# A three-helix minibinder against a plant 14-3-3 protein

The target, a 14-3-3 domain-containing protein from flowering plants (Mesangiospermae): MASTTAEADLPPTHPIRLVLALNFSVFYYEILNSSERACHLAKQAFDEAISELDSLSEESYKDNTLIMQLLRDNLTL

The starting binder, 88 residues long: SLRREVRILRRELNILVSLMEDVLRNNPDMDPEFRALIEEDISLVRDFISAVPEDISERRLMKAMISHARKLQEIVRRFRAVKRRLAQ

Here is the predicted structure of the unmutated complex.
């Protein structure tokens, strides 16, 4: 997964990054059957999101949590 | 900025589409049901790219992302069902 470098305005936990991780993890796990890489992508995205969640407003928190739950549900199996 | 992050999202998803198209090209003898699911996944991602133009509002972007994630959840279930059938 290509990473945005310095100068990004949005935190790593922004739902955009979670959706990217979800899409690429589906590719690696379901299409390429590369479970180690898919799990690493999902775990890395999840851990980064958790580390930033405590700084979000309450309204943003609810939307981010839903996407994180979908990411977790789709990739941990 | 939001616009810049959306531009990156769109770029990365276009790369993903190309990767999936490569899999289809490199595996002409693939199970037809599995191939059809990959084609549906490509369509889902393309539809999502079209739904998130660079000038999208944050609220509309969030709704589009949640909708897309739910569609991905469903297609994952279908991938797994096909793989279970093929694994006999």
């Amino acid at each position: 997964m290509a990473s945005t470098t310095a100068e990004a305005d949005l935190p790593p936990t922004h739902p955009i990054r979670l959706v990217l991780a979800l899409n690429f993890s589906v590719f690696y796990y379901e299409i390429l059957n590369s479970s180690e890489r898919a799990c690493h992508l999902a775990k890395q995205a999840f851990d980064e999101a958790i580390s930033e969640l405590d700084s979000l407003s309450e309204e943003s928190y609810k939307d981010n949590t839903l996407i994180m739950q979908l990411l977790r549900d789709n990739l941990t199996l | 900025s939001l616009r810049r992050e959306v531009r990156i999202l769109r770029r990365e998803l276009n790369i993903l589409v190309s990767l999936m198209e490569d899999v289809l090209r490199n595996n002409p003898d693939m199970d037809p049901e599995f191939r059809a699911l990959i084609e549906e996944d490509i369509s889902l991602v393309r539809d999502f790219i079209s739904a998130v133009p660079e000038d999208i509002s944050e609220r509309r972007l969030m709704k589009a992302m949640i909708s897309h994630a739910r569609k991905l959840q469903e297609i994952v279930r279908r991938f797994r069902a096909v793989k279970r059938r093929l694994a006999q």

The site was a largely helical surface running from target P12 to N33, with a second stretch from D63 to N74. All structures and changes in binding described here were computed, not measured. Each variant was compared with the baseline, the best design up to that point, and every replacement refers to the binder.

## Helix 2 and the middle of the site

With D41W in place, the binder was predicted to bind better. The aspartate had only grazed target V26 and I31, whereas tryptophan lay against both, reached N23 and F27, and hydrogen-bonded to N23. A broad ring bearing an NH group plausibly suited this nonpolar patch with its polar amide. D41W entered the baseline.

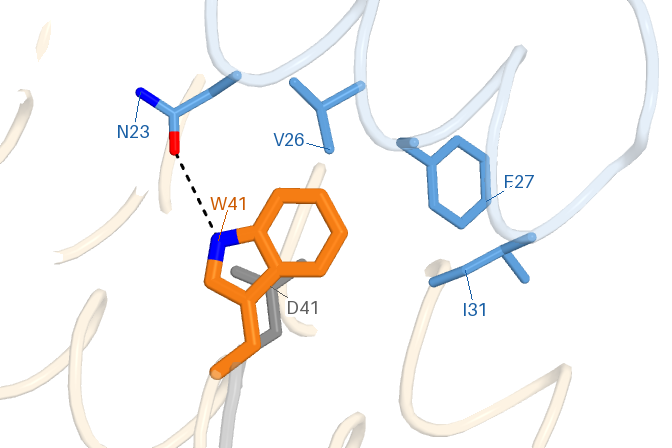
D41W beside target N23, V26, F27 and I31, with the old side chain gray, the new one orange and target residues blue. The close-ups each come from a single predicted structure, whose polar contacts are dashed; the description keeps to bonds found in a majority of the models.

## The faces of helices 1 and 3

The variant carrying L19Y and E58H showed roughly unchanged predicted affinity. Tyrosine added target F24 to leucine's contact with F27, while H58 only brushed target P12 and S60. The extra contact brought no evident benefit, and the baseline stood.

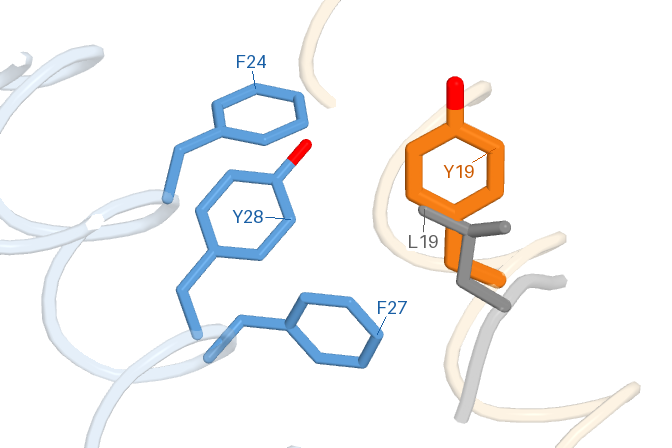
L19Y with target F24, F27 and Y28.

Following M65F and Q73S, the binder was expected to bind more weakly. Methionine had touched target P15, I16 and V19, but phenylalanine kept only V19, suggesting that a rigid ring fitted poorly. S73 formed a hydrogen bond to target N74, though its separate effect was unknown. Neither was retained.

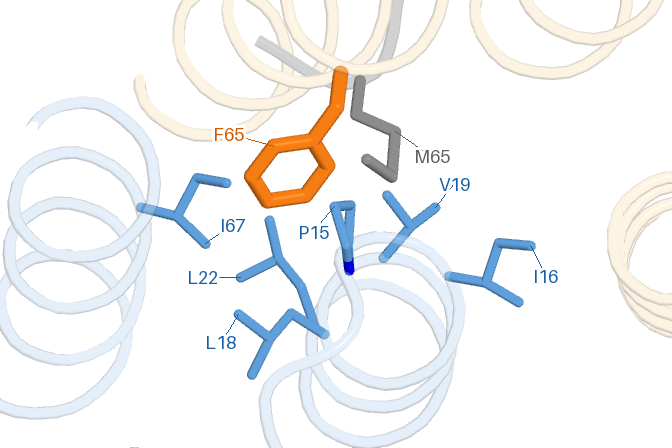
M65F with target P15, I16, V19 and neighboring residues.

For the L72Y variant, predicted binding deteriorated. Leucine had met target L22, N23 and V26; tyrosine gave up N23 and reached N74 instead. The larger, more polar ring may have been ill suited to this space, and leucine stayed.

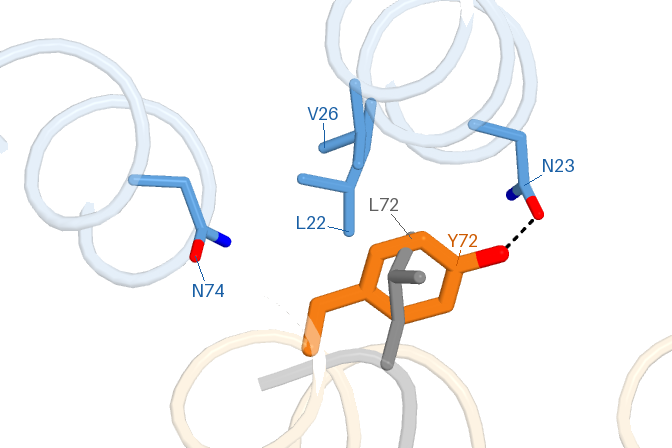
L72Y among target L22, N23, V26 and N74.

Together, L9S, L19I and M20Y caused a large predicted impairment and were discarded. S9 still touched target I16 and L20, and I19 still touched F27, but Y20 lacked methionine's contact with I31. That loss, or serine's smaller nonpolar surface, could have been responsible.

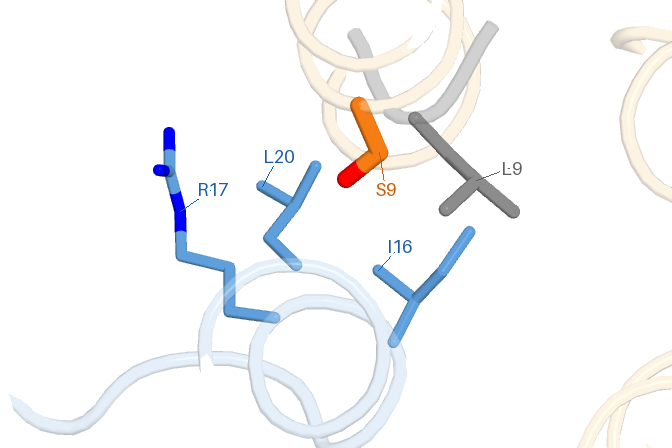
L9S near target I16, R17 and L20.

Combining L16Y, R70Q and R80Q made for a much worse binder in the model. Y16 kept leucine's neighbors and hydrogen-bonded to the backbone of target N23, but binder W41 lost its packing against N23, V26 and F27, perhaps through crowding. Q80 reduced a salt bridge with target E30 to a hydrogen bond, while Q70 settled against target L70. The set was dropped, its effects unseparated.

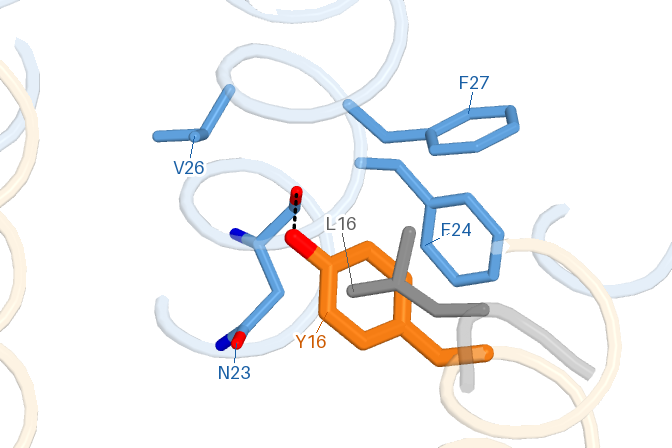
L16Y with target N23, F24, V26 and F27.

With E5R and L19G in place, the binder was predicted to bind about the same. Position 5 traded a salt bridge with target R17 for contacts with P11 and T13, including a hydrogen bond to T13. Glycine scarcely reached target F27, suggesting that the side chain at 19 contributed little. The baseline was unchanged.

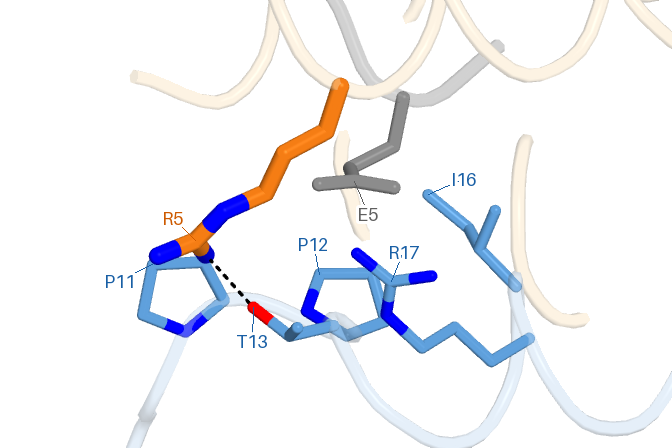
E5R near target P11, P12, T13, I16 and R17.

## The center and its polar margins

The variant with L19E, W41D and E58D suffered a large loss of predicted affinity and was rejected. No reliable bound arrangement emerged, so new contacts could not be assessed. Removing the tryptophan and placing acidic groups near target F27 and I31 offered a plausible explanation.

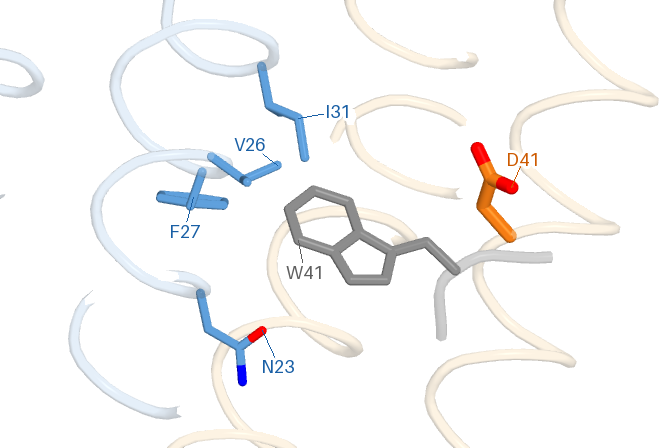
W41D with target N23, V26, F27 and I31.

Following Q73G and K83L, the binder was expected to bind far more weakly, and its placement was again uncertain. K83 had formed a salt bridge with target E30 and hydrogen bonds to N33 and the backbone of Y29 and E30, which a leucine side chain cannot make. Glycine, replacing a residue that touched target N74, may also have loosened helix 3. Both were discarded.

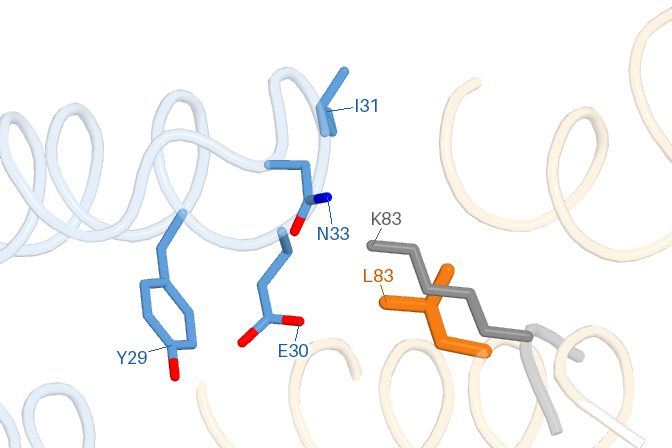
K83L near target Y29, E30, I31 and N33.

For the E5D, I66F and L72Q variant, modelled binding declined, and the baseline stood. D5 left target R17 for L10 and H14, while F66 exchanged target I67 for L70. Q72 hydrogen-bonded to the backbone of target L22 but lost N23, and binder W41 lost F27 and I31. New polar bonds apparently did not offset the disturbed packing.

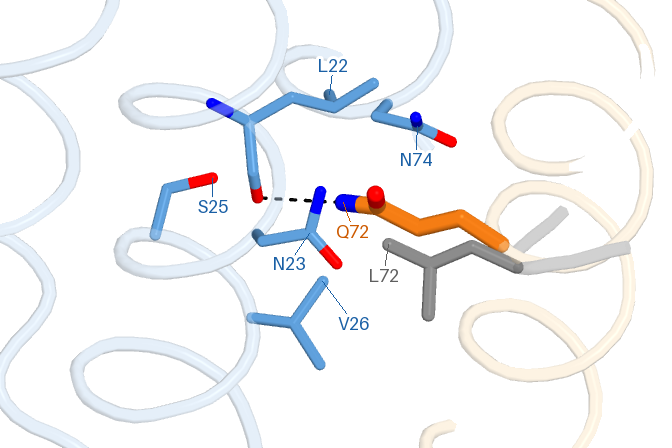
L72Q with target L22, N23, S25, V26 and N74.

L16R alone produced a severe predicted impairment and was rejected. Leucine had nestled against target N23, F24 and F27; with arginine, no dependable complex was obtained. A long, charged side chain was probably costly to bury here.

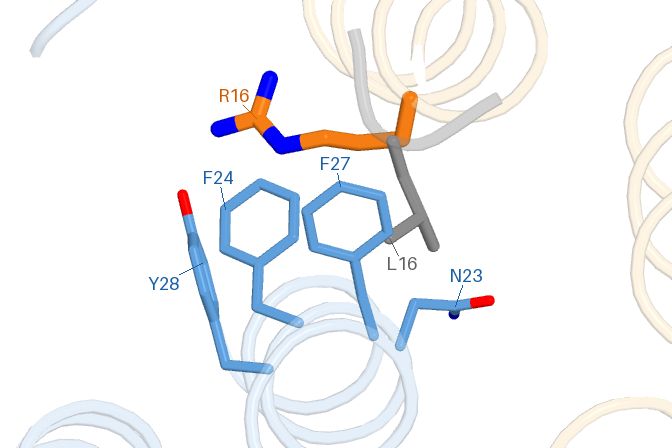
L16R with target N23, F24, F27 and Y28.

Pairing L19A with F48Y made for an essentially unchanged binder in the model. Alanine still touched target F27, and tyrosine preserved phenylalanine's contact with target V19. Both seemed tolerated, but neither was adopted.

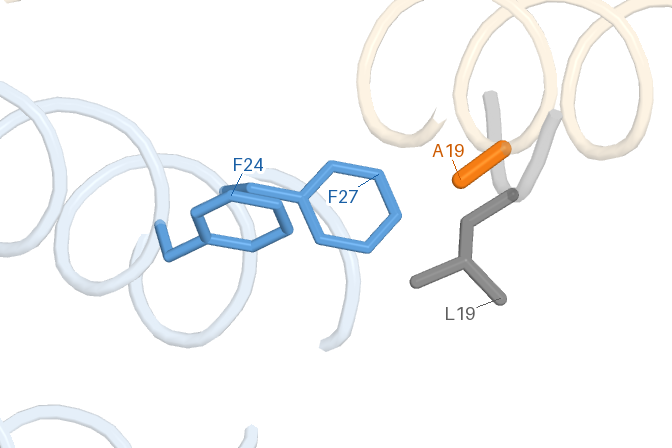
L19A beside target F24 and F27.

## Helix 3 and the ends of the site

With L72V, Q73S and F79M in place, the binder was predicted to bind better, and all three joined the baseline. V72 kept only target L22, S73 hydrogen-bonded to N74, and M79 kept I31 but not E30. Binder K83 also lost its bonds to target Y29 and N33, so the contacts did not readily explain the gain. Smaller side chains may have eased the fit, but no replacement could be credited alone, and Q73S had also appeared in a weaker-scoring design.

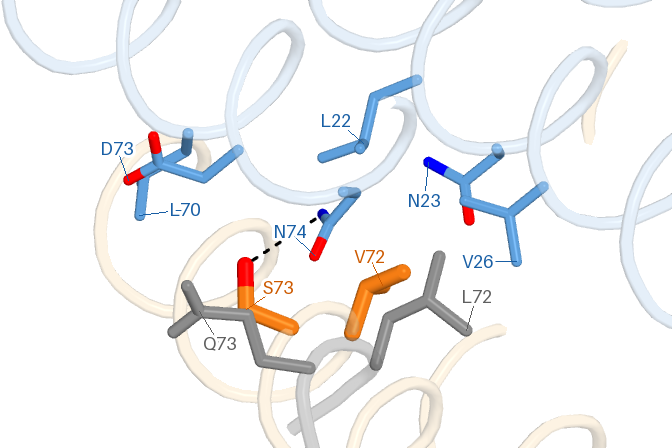
L72V and Q73S near target L22, N23, V26, L70 and N74.

The variant with S1L, E5V and L9A lost predicted affinity and was set aside. Position 1 made no lasting contact before or after, and position 5 shifted from target P11 to P12 and H14. A9 still met target I16 and L20, but binder L61 lost I16 and M79 lost I31. As with serine, shortening residue 9 may have weakened the packing.

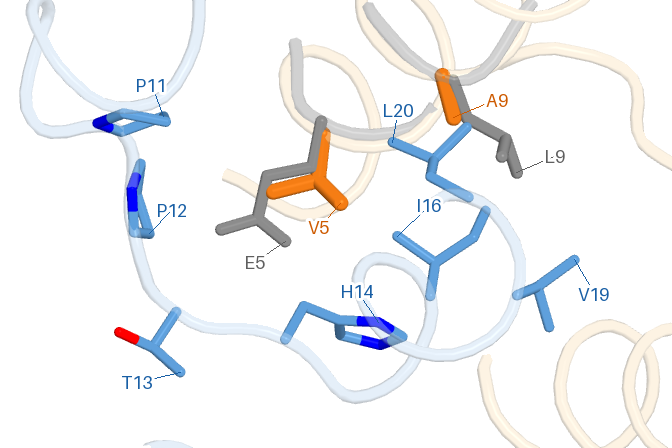
E5V and L9A near target P11, P12, H14, I16 and L20.

Following M65L and V76A, the binder was expected to bind more strongly, and both were carried forward. Unlike phenylalanine, leucine preserved methionine's contacts with target P15, I16 and V19. A76 kept target V26 but released N74. Meanwhile, binder V72 reached target N23, M79 reached E30, and K83 regained its bond to N33. The pair may have let helix 3 seat more closely.

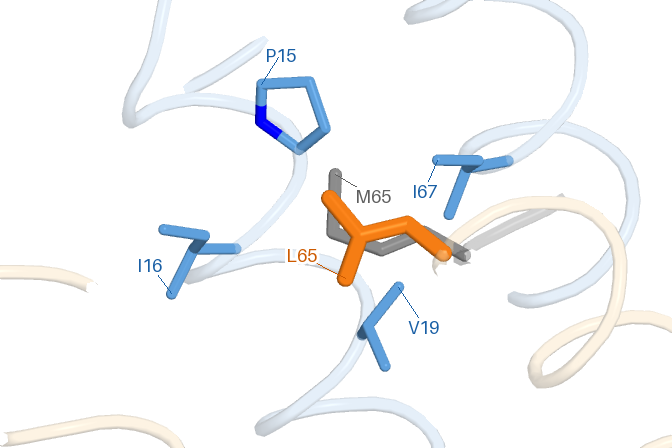
M65L with target P15, I16, V19 and I67.

For the I66M, R70K and M79W variant, predicted binding deteriorated sharply, and none was kept. M66 retained target D63, L66 and I67, and K70 remained as marginal as arginine. W79 added a hydrogen bond to the backbone of target E30, but binder K83 lost its own bond there, and binder M20 and F34 lost target I31. The bulky ring may have displaced its neighbors, although it was not tested alone.

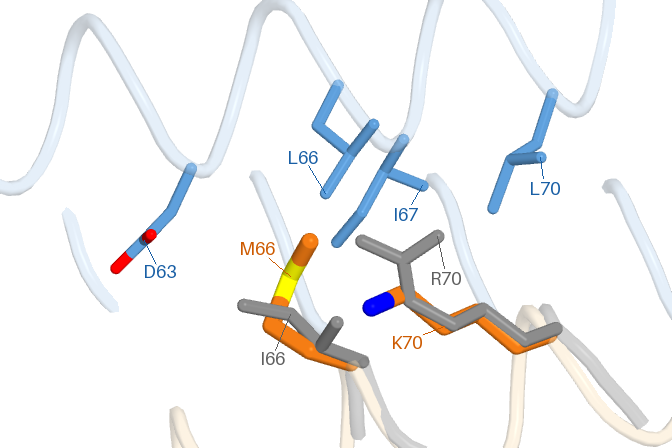
I66M and R70K near target D63, L66, I67 and L70.

## Around target F27

L19Q with S43Q made no appreciable predicted difference, leaving the baseline intact. Q19 touched target F27 as leucine had, and position 43 formed no persistent contact with either side chain. Both positions appeared peripheral.

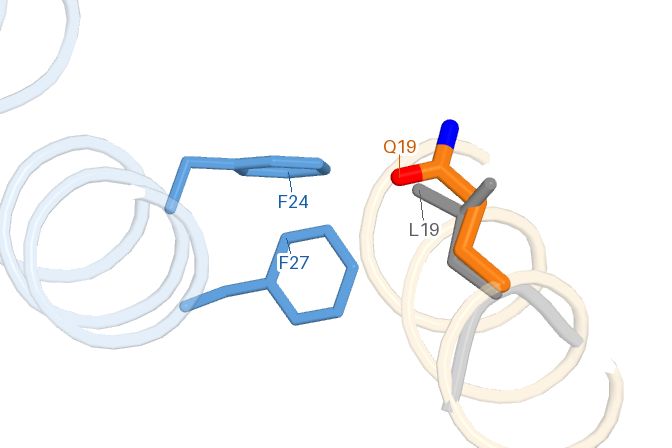
L19Q beside target F24 and F27.

W41L made for a far worse binder in the model, and tryptophan stayed. Leucine only skimmed target V26 and I31, losing F27 and the hydrogen bond to N23, while binder V72 also lost N23. Since leucine and aspartate both fell short, the position seemed to need tryptophan's reach, and perhaps its NH, beyond simple hydrophobicity.

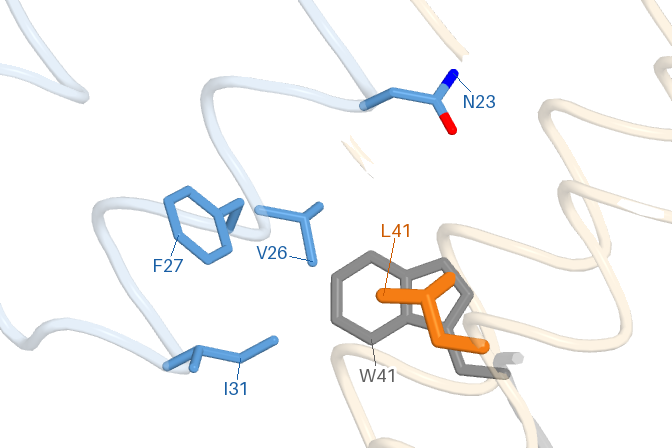
W41L with target N23, V26, F27 and I31.

## What the target favors

The best design combined D41W, M65L, L72V, Q73S, V76A and F79M. It had a confidently modelled interface and was predicted to bind far better than the starting binder.

Its sequence: SLRREVRILRRELNILVSLMEDVLRNNPDMDPEFRALIEEWISLVRDFISAVPEDISERRLMKALISHARKVSEIARRMRAVKRRLAQ

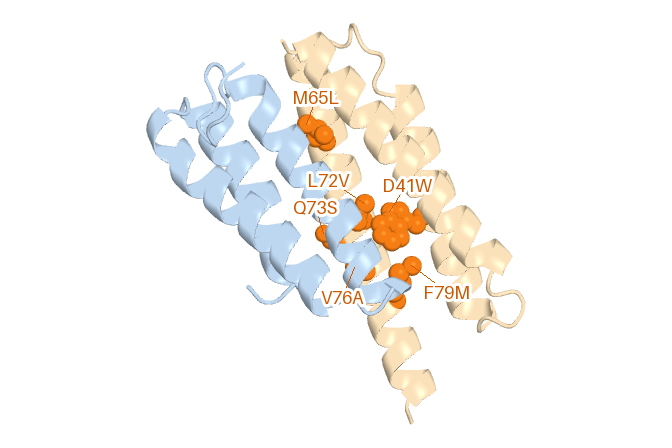
The final complex, with the target pale blue, the binder pale orange and side chains differing from the start as orange spheres.

The predictions favored a mostly nonpolar center built around target N23, V26, F27 and I31. The clearest preferences, each tested singly, were tryptophan at binder position 41 and leucine over arginine at 16. Binder M20 supported this patch, while L9 and L65 covered the surface around target I16.

Along helix 3, the favored set was compact or flexible: L65, V72, S73, A76 and M79, all introduced in combinations. Binder H68 hydrogen-bonded to target N23, and the basic R80 and K83 paired with target E30. Variants that removed either charge fared much worse in the predictions, though both carried other replacements. Position 19 accepted several sizes of side chain and offered little to gain.

The predictions argued against charge at 16, a small side chain at 41 and tyrosine at 72. Less directly, they disfavored shortening 9 or introducing bulky rings at 16, 20, 65, 66 and 79. An added hydrogen bond was no assurance of better predicted binding when the surrounding packing was lost.